# Refining an antibody against biofilm growth-associated repressor

Target, biofilm growth-associated repressor: MNTYSDQDFESMAQALSALSHDNRLRIVHWLAKPEQHFPPQVDGDLVSDGVCVGFITEKIGLKQPTVTNHMKVLQEAGLVKSKRIKNWVFYKLQEDRLRHLLESVHVLTGSKHST

Starting antibody Fv: VH: EVQLVESGGGLVQPGGSLRLSCAASGFEFSDYAMNWVRQAPGKGLEWVGEIGSANSKYTTHYAESVKGRFTISRDDSKNSLYLQMNSLKTEDTAVYYCARGSVPYFQTDDEEENEAPWGQGTTVTVSS VL: DIVMTQTPLSLSVTPGQPASISCKSSQSLLNVFGVIDLNWVLQKPGQSPQRLIYEASKRDSGVPDRFSGSGSGTDFTLKISRVEAEDVGVYYCMQYKNPRTFGQGTKLEIK

Folding the sequences together gives this model.
Amino acid sequence: MNTYSDQDFESMAQALSALSHDNRLRIVHWLAKPEQHFPPQVDGDLVSDGVCVGFITEKIGLKQPTVTNHMKVLQEAGLVKSKRIKNWVFYKLQEDRLRHLLESVHVLTGSKHST
Amino acid sequence: EVQLVESGGGLVQPGGSLRLSCAASGFEFSDYAMNWVRQAPGKGLEWVGEIGSANSKYTTHYAESVKGRFTISRDDSKNSLYLQMNSLKTEDTAVYYCARGSVPYFQTDDEEENEAPWGQGTTVTVSS
Amino acid sequence: DIVMTQTPLSLSVTPGQPASISCKSSQSLLNVFGVIDLNWVLQKPGQSPQRLIYEASKRDSGVPDRFSGSGSGTDFTLKISRVEAEDVGVYYCMQYKNPRTFGQGTKLEIK
């Protein structure tokens, strides 16, 4: 079966690497249901605009440059997207992309016999 | 404002070498993959190659027509992209553009930052 | 490499009328994220190329809404609902699934 390109393998590897960190998994978990994890925001809607980096920083308890780097890793892997409103950056999980990526990884082993 | 400016084009004999540069400004250069695209006189666009961002560990890919002869590099501290062209052939004659990568991975909803800039091009002529 | 085939290669349109450009890929452009890896690029006379559409259907900032992209895994269309004089140039589809290839281009002229 030859349905995957070299770029597909590179994309899956980058996304899996981005998820291979406990703090980034926590962030993904929170961004999947932001209203359950964050208070209402003044300038942006948690669902339609995303969670501001300040709220993520406060919840995770790391320094903001470290959180910004985690968000960059997730964003460059295609798993989150950013939006700027005034001077603030908001992040939203790309839930459909994550779902399709995980399905693509599942299909790589495509055979019920390999386990 | 996002800008890309190519330089280093010129006349060179077959078998010769040339190095092109692309100066980038107005964006975080280290976040983006970068591409070289060429256009032979009177012809369509042809992708030459790409170099990934720092996050991708600068992975390179090349069109088959240039593989082994061209090398793409970048210097993020100078916001610069390079194309080293060796063993040049007459069919390499073209205008060479640098372009910021199409975003399979870097996603933003910011309309002001969602640009896909190309440089103005630099001309390479390979003839005896 | 993925071959991109454009039709027509040349198109002459009366101002105010619609135009449609087809692009077919030799392989599916659907990536592992469920996103279509297709751009539409315009090169106006004497200018550098500019991207119009990414992910098959998303307009770049500043691109008029008379431009629309659509398509599925191998068949793609760029439509201009009402052609204006400023729309002249060569239109390329470009795949970026593996690794990157352009179609041959479609020259749009005003008649």

The site has two neighbouring parts. The light chain mainly meets a helical surface that includes target Asp8, Met12, Arg97 and Leu101. The heavy chain reaches the helix carrying target Lys72, Gln75 and Glu76, and its CDR-H3 loop follows a strand from target Lys81 to Arg84. Antibody residues are marked heavy or light and numbered sequentially along each chain.

All structures and outcomes here are computed predictions, with no experiment behind them. Each step tries one swap on the baseline, the best design so far.

## The light-chain loops and the target strand

What happens when light Phe33 in CDR-L1 becomes aspartate?

With light F33D, the modelled interaction gets far weaker. The phenylalanine ring rests against target Ala15, Arg97 and Leu101, whereas the variant cannot be placed on the target reliably. A likely reason is that the swap removes a broad nonpolar surface and puts a charge where shedding water is costly, even with an arginine nearby.

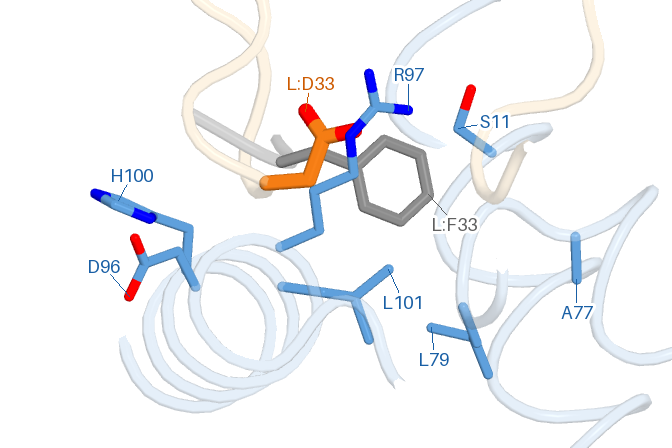
Light F33D laid onto the earlier pose near target Arg97 and Leu101, with the old side chain gray, the new one orange and target residues blue. These views use one predicted model apiece and draw its polar contacts as dashes; a bond that most other predictions lack is treated as absent in the text.

Does it matter which basic residue sits at light position 100 in CDR-L3?

Light R100K leaves the modelled interaction about the same, and the baseline stands. Neither arginine nor lysine holds a steady contact with the target. Nearby, light Asn98 trades its contact with target Ser5 for a hydrogen bond to target Gln7, with no evident net benefit.

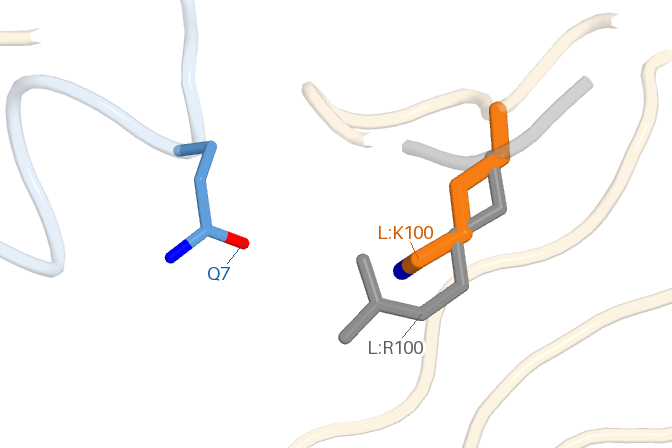
Light R100K, shown with target Gln7.

How does arginine fare in place of heavy Thr108 in CDR-H3?

The modelled interaction weakens with heavy T108R, so threonine stays. Threonine hydrogen-bonds to both the backbone and the side chain of target Ser82, while arginine only grazes that residue. Arginine can donate hydrogen bonds too, but its polar end probably lies too far out to replace a hydroxyl held close to the strand.

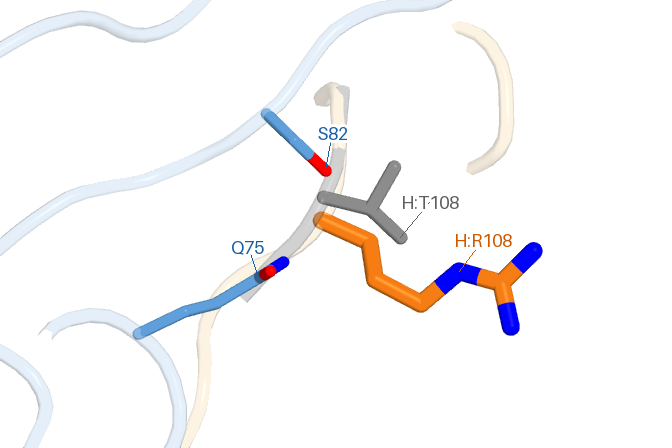
Heavy T108R beside target Gln75 and Ser82.

What does leucine do at light Asn98 in CDR-L3?

Light N98L makes little difference to predicted binding and is not kept. Asparagine lies against target Ser5; leucine lies against target Gln7 instead and hydrogen-bonds to it through its own backbone. This looks like an even trade of contacts near the target's N-terminus.

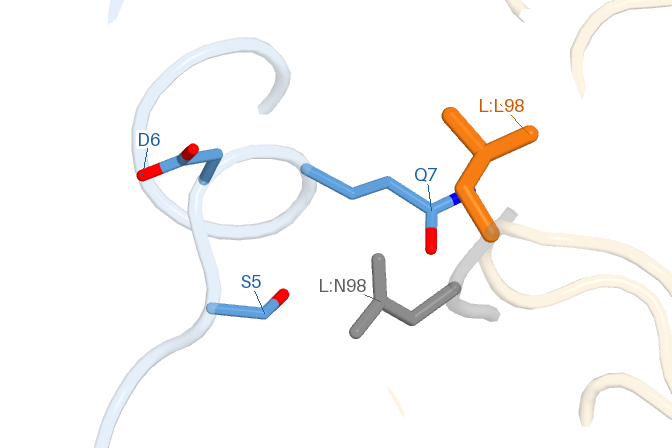
Light N98L with target Ser5, Asp6 and Gln7.

## The heavy chain against the helices

What follows from replacing heavy Asp31 in CDR-H1 with tyrosine?

The modelled interaction holds level under heavy D31Y, leaving the baseline in place. Aspartate forms a salt bridge with target Lys72 but also sits near the negative charge of target Glu76. Tyrosine makes no lasting contact, so an attraction and a repulsion disappear together and may roughly cancel.

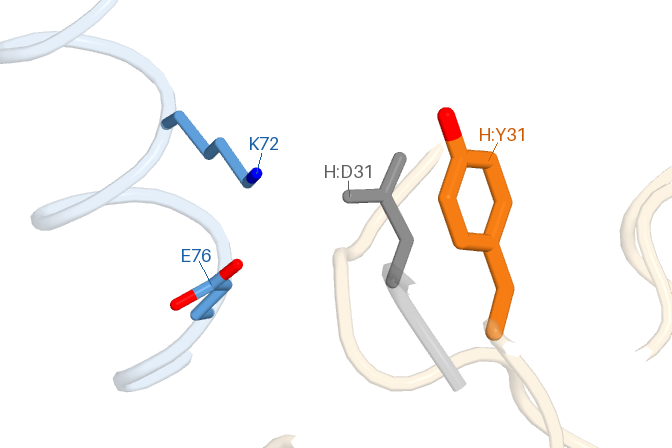
Heavy D31Y with target Lys72 and Glu76.

What if heavy Tyr105 in CDR-H3 loses its hydroxyl?

Heavy Y105F brings no real change in predicted strength and is set aside. Tyrosine leans on target Ser11, while phenylalanine only brushes target Gln75 and Glu76. This suggests that neither the tyrosine's hydroxyl nor its contact with the serine contributes much.

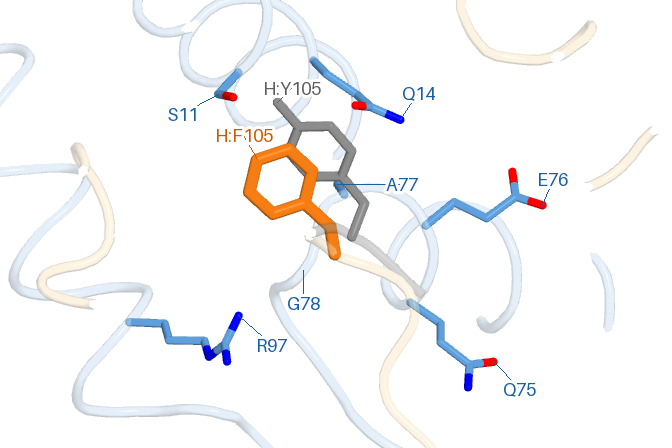
Heavy Y105F among target Ser11, Gln75 and Glu76.

And if the same position takes a branched aliphatic side chain?

With heavy Y105I the modelled interaction is again about as strong as the baseline's, and tyrosine remains. Isoleucine settles against target Glu76 instead of Ser11. Elsewhere, light Phe33 picks up contact with target Ser11, and heavy Asp31 loses its salt bridge to target Lys72. The ring appears dispensable, though the rearranged contacts offer no advantage.

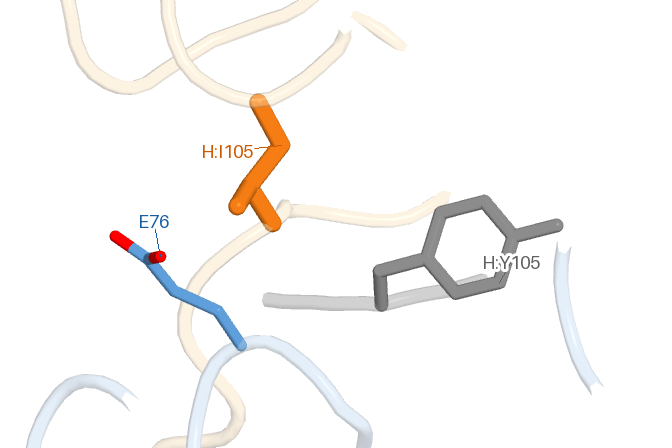
Heavy Y105I near target Glu76, with the old binder laid onto the new pose.

## The tip of CDR-L1

How does one extra carbon at light Val32 affect the interface?

Light V32L makes the modelled interaction much weaker and is dropped. Valine nestles among target Asp8, Met12, Leu101 and Ser104, while its backbone hydrogen-bonds to target Ser104 and to the backbone of target Leu101. The leucine variant has no dependable binding geometry. Both residues are hydrophobic, so shape is the likely problem: a longer side chain could push the loop out of hydrogen-bonding range.

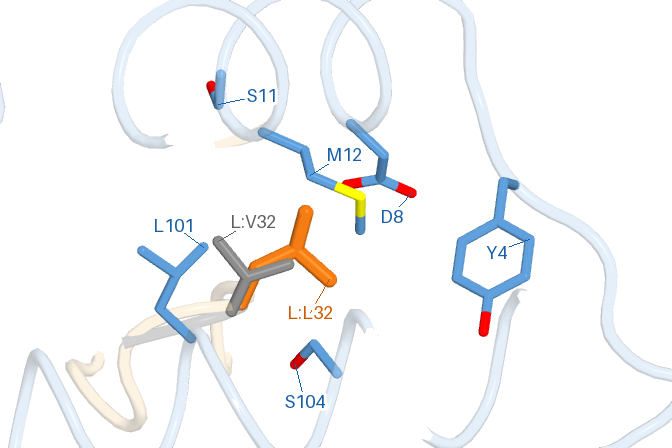
Light V32L among target Asp8, Met12, Leu101 and Ser104.

What comes of giving light Gly34 a leucine side chain?

Predicted binding falls sharply with light G34L, so glycine stays. It makes only glancing contact with target His100, and the variant's placement is uncertain, so the contacts alone do not explain the loss. There may be no room for a side chain, or the loop may need a backbone turn that glycine adopts most easily.

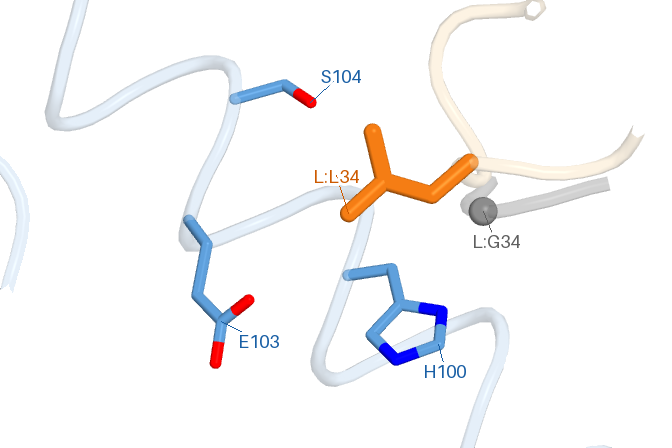
Light G34L near target His100, Glu103 and Ser104.

## Around target Glu76 and Ser11

What does a positive charge do at heavy Asn55 in CDR-H2?

Heavy N55R leaves the modelled interaction essentially unchanged and is not adopted. Asparagine both touches target Glu76 and hydrogen-bonds to it. Arginine keeps the contact but loses the hydrogen bond, and no salt bridge appears. Opposite charges also need suitable geometry to pair.

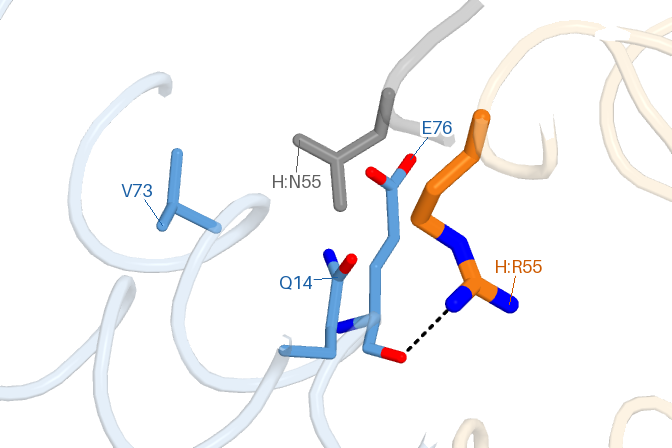
Heavy N55R with target Gln14, Val73 and Glu76.

How does histidine compare with aspartate at heavy position 31?

Heavy D31H comes out about even in predicted strength, so aspartate remains. Histidine sits against target Lys72 without the salt bridge, and the like-charge pairing with target Glu76 is gone. As with tyrosine, the loss and the relief may offset each other.

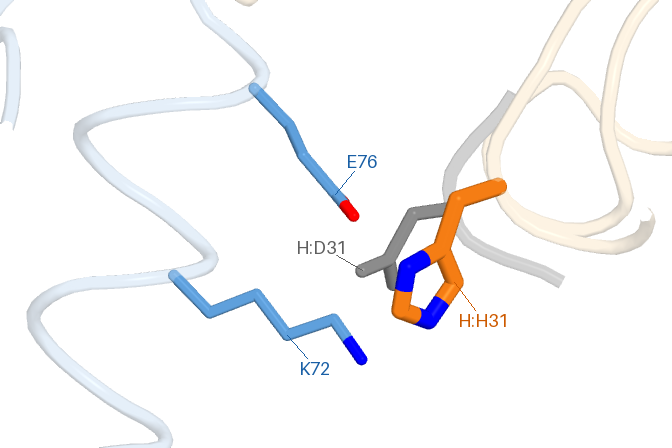
Heavy D31H beside target Lys72 and Glu76.

What about a small amide in place of heavy Tyr105?

The modelled interaction gets stronger with heavy Y105N, which becomes the new baseline. Where tyrosine simply rests against target Ser11, asparagine forms a hydrogen bond to it, although light Val35 loosens its contact with target Arg97. Since phenylalanine and isoleucine bring no gain, the benefit plausibly comes from a polar group at a suitable distance for the serine, and not merely from removing tyrosine.

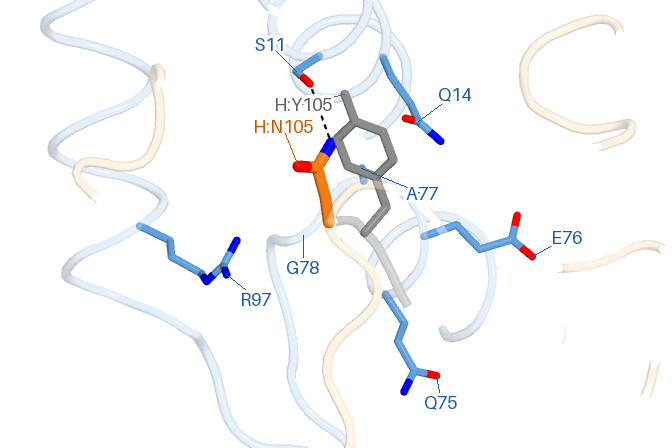
Heavy Y105N with target Ser11, Gln14 and Glu76.

## Along CDR-L1

What happens when proline replaces light Asp37?

Light D37P greatly weakens the modelled interaction and is discarded. Aspartate only skims target Gln7, so the lost contact hardly explains why the variant finds no convincing position on the target. Proline restricts the backbone and lacks an amide hydrogen, which may distort the loop that presents light Val32 and Phe33.

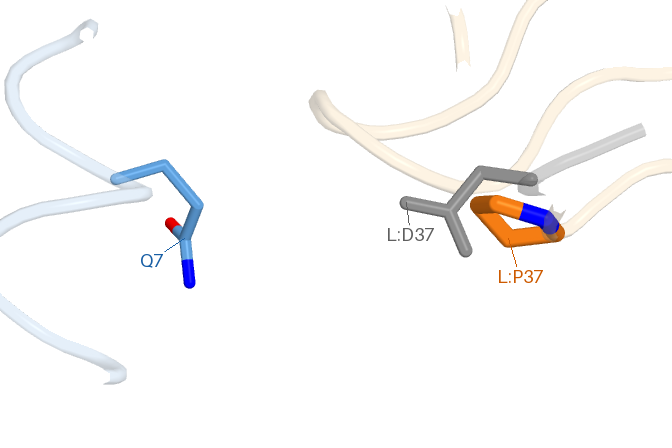
Light D37P, shown with target Gln7.

Does polarity matter at light Val35?

Predicted binding hardly moves with light V35T, and the baseline keeps valine. Both valine and the similarly shaped threonine make only marginal contact with target Arg97. Exchanging a methyl for a hydroxyl probably matters little at so lightly engaged a position.

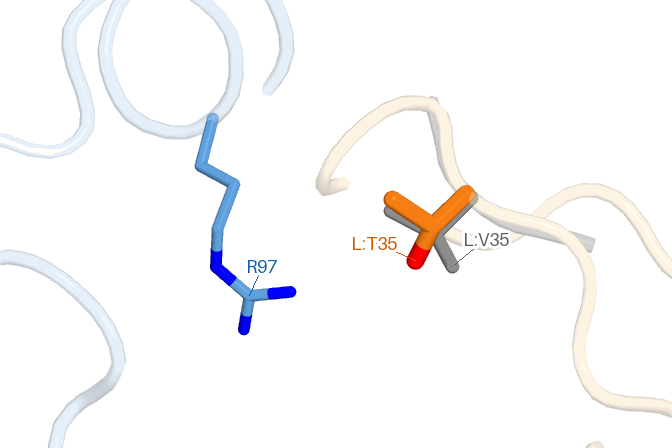
Light V35T next to target Arg97.

How does a smaller hydrophobic residue fare at light Phe33?

The modelled interaction is far weaker with light F33V, so phenylalanine is retained. In the baseline its ring lies against target Arg97 and Leu101; with valine, the complex cannot be modelled with confidence. Taken with the aspartate result, this suggests that the position needs the ring's reach and flat surface as well as its nonpolar character.

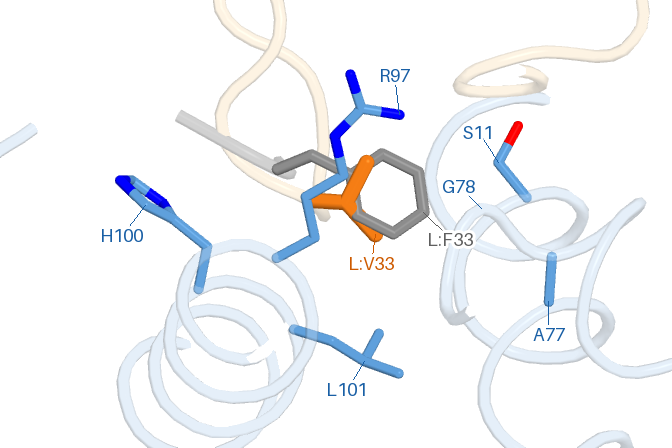
Light F33V near target Arg97, His100 and Leu101.

## CDR-H3 beside target Arg84

What is the effect of removing the charge from heavy Asp110?

Heavy D110N strengthens the modelled interaction and joins heavy Y105N in the baseline. Just before this swap, aspartate has only a faint contact with target Arg84. Asparagine lies against target Lys83 and Arg84 and hydrogen-bonds to the latter's backbone, a type of contact aspartate makes in the starting design.

Heavy Glu112 also gains a salt bridge with target Arg84, and heavy Gln107 meets target Gly78, while light Lys58 comes close to the like charge of target Lys81. The amide, able to both donate and accept hydrogen bonds, may seat the loop better along the strand and leave charge pairing to its neighbours.

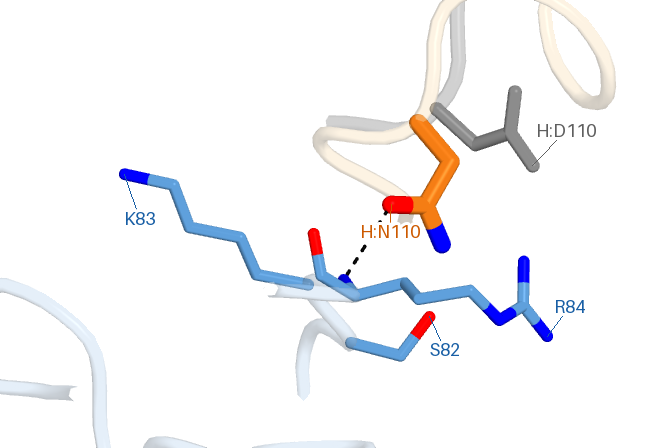
Heavy D110N alongside target Ser82, Lys83 and Arg84.

## The whole interface

The best design carries heavy Y105N and heavy D110N. Its modelled interaction is far stronger than the starting design's, and its interface is predicted with moderate confidence.

Its sequence: VH: EVQLVESGGGLVQPGGSLRLSCAASGFEFSDYAMNWVRQAPGKGLEWVGEIGSANSKYTTHYAESVKGRFTISRDDSKNSLYLQMNSLKTEDTAVYYCARGSVPNFQTDNEEENEAPWGQGTTVTVSS VL: DIVMTQTPLSLSVTPGQPASISCKSSQSLLNVFGVIDLNWVLQKPGQSPQRLIYEASKRDSGVPDRFSGSGSGTDFTLKISRVEAEDVGVYYCMQYKNPRTFGQGTKLEIK

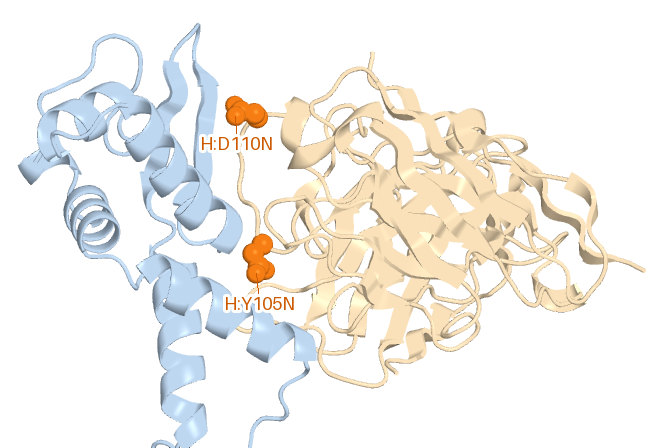
The final complex, with the target pale blue, the binder pale orange and the side chains changed by heavy Y105N and D110N as orange spheres.

What does this target want from a binder?

On the helical surface, the predictions favor a closely fitted CDR-L1: compact valine at light 32, an aromatic ring at light 33 and glycine at light 34. Around it, light Glu55 pairs with target Arg97 and light Lys97 with target Asp8, though no step tests those salt bridges.

In CDR-H3, they favor short polar side chains: asparagine at heavy 105 for target Ser11, asparagine at heavy 110 for the strand backbone, and threonine over arginine at heavy 108, although that threonine's hydrogen bonds do not persist in the final model. Acidic heavy Asp109 and Glu112 meet target Lys81 and Arg84.

The predictions argue against enlarging light 32 or 34, putting a small or acidic residue at light 33, or introducing proline at light 37. The swaps tried at heavy 31 and 55 and at light 35, 98 and 100 are tolerated but bring no predicted gain.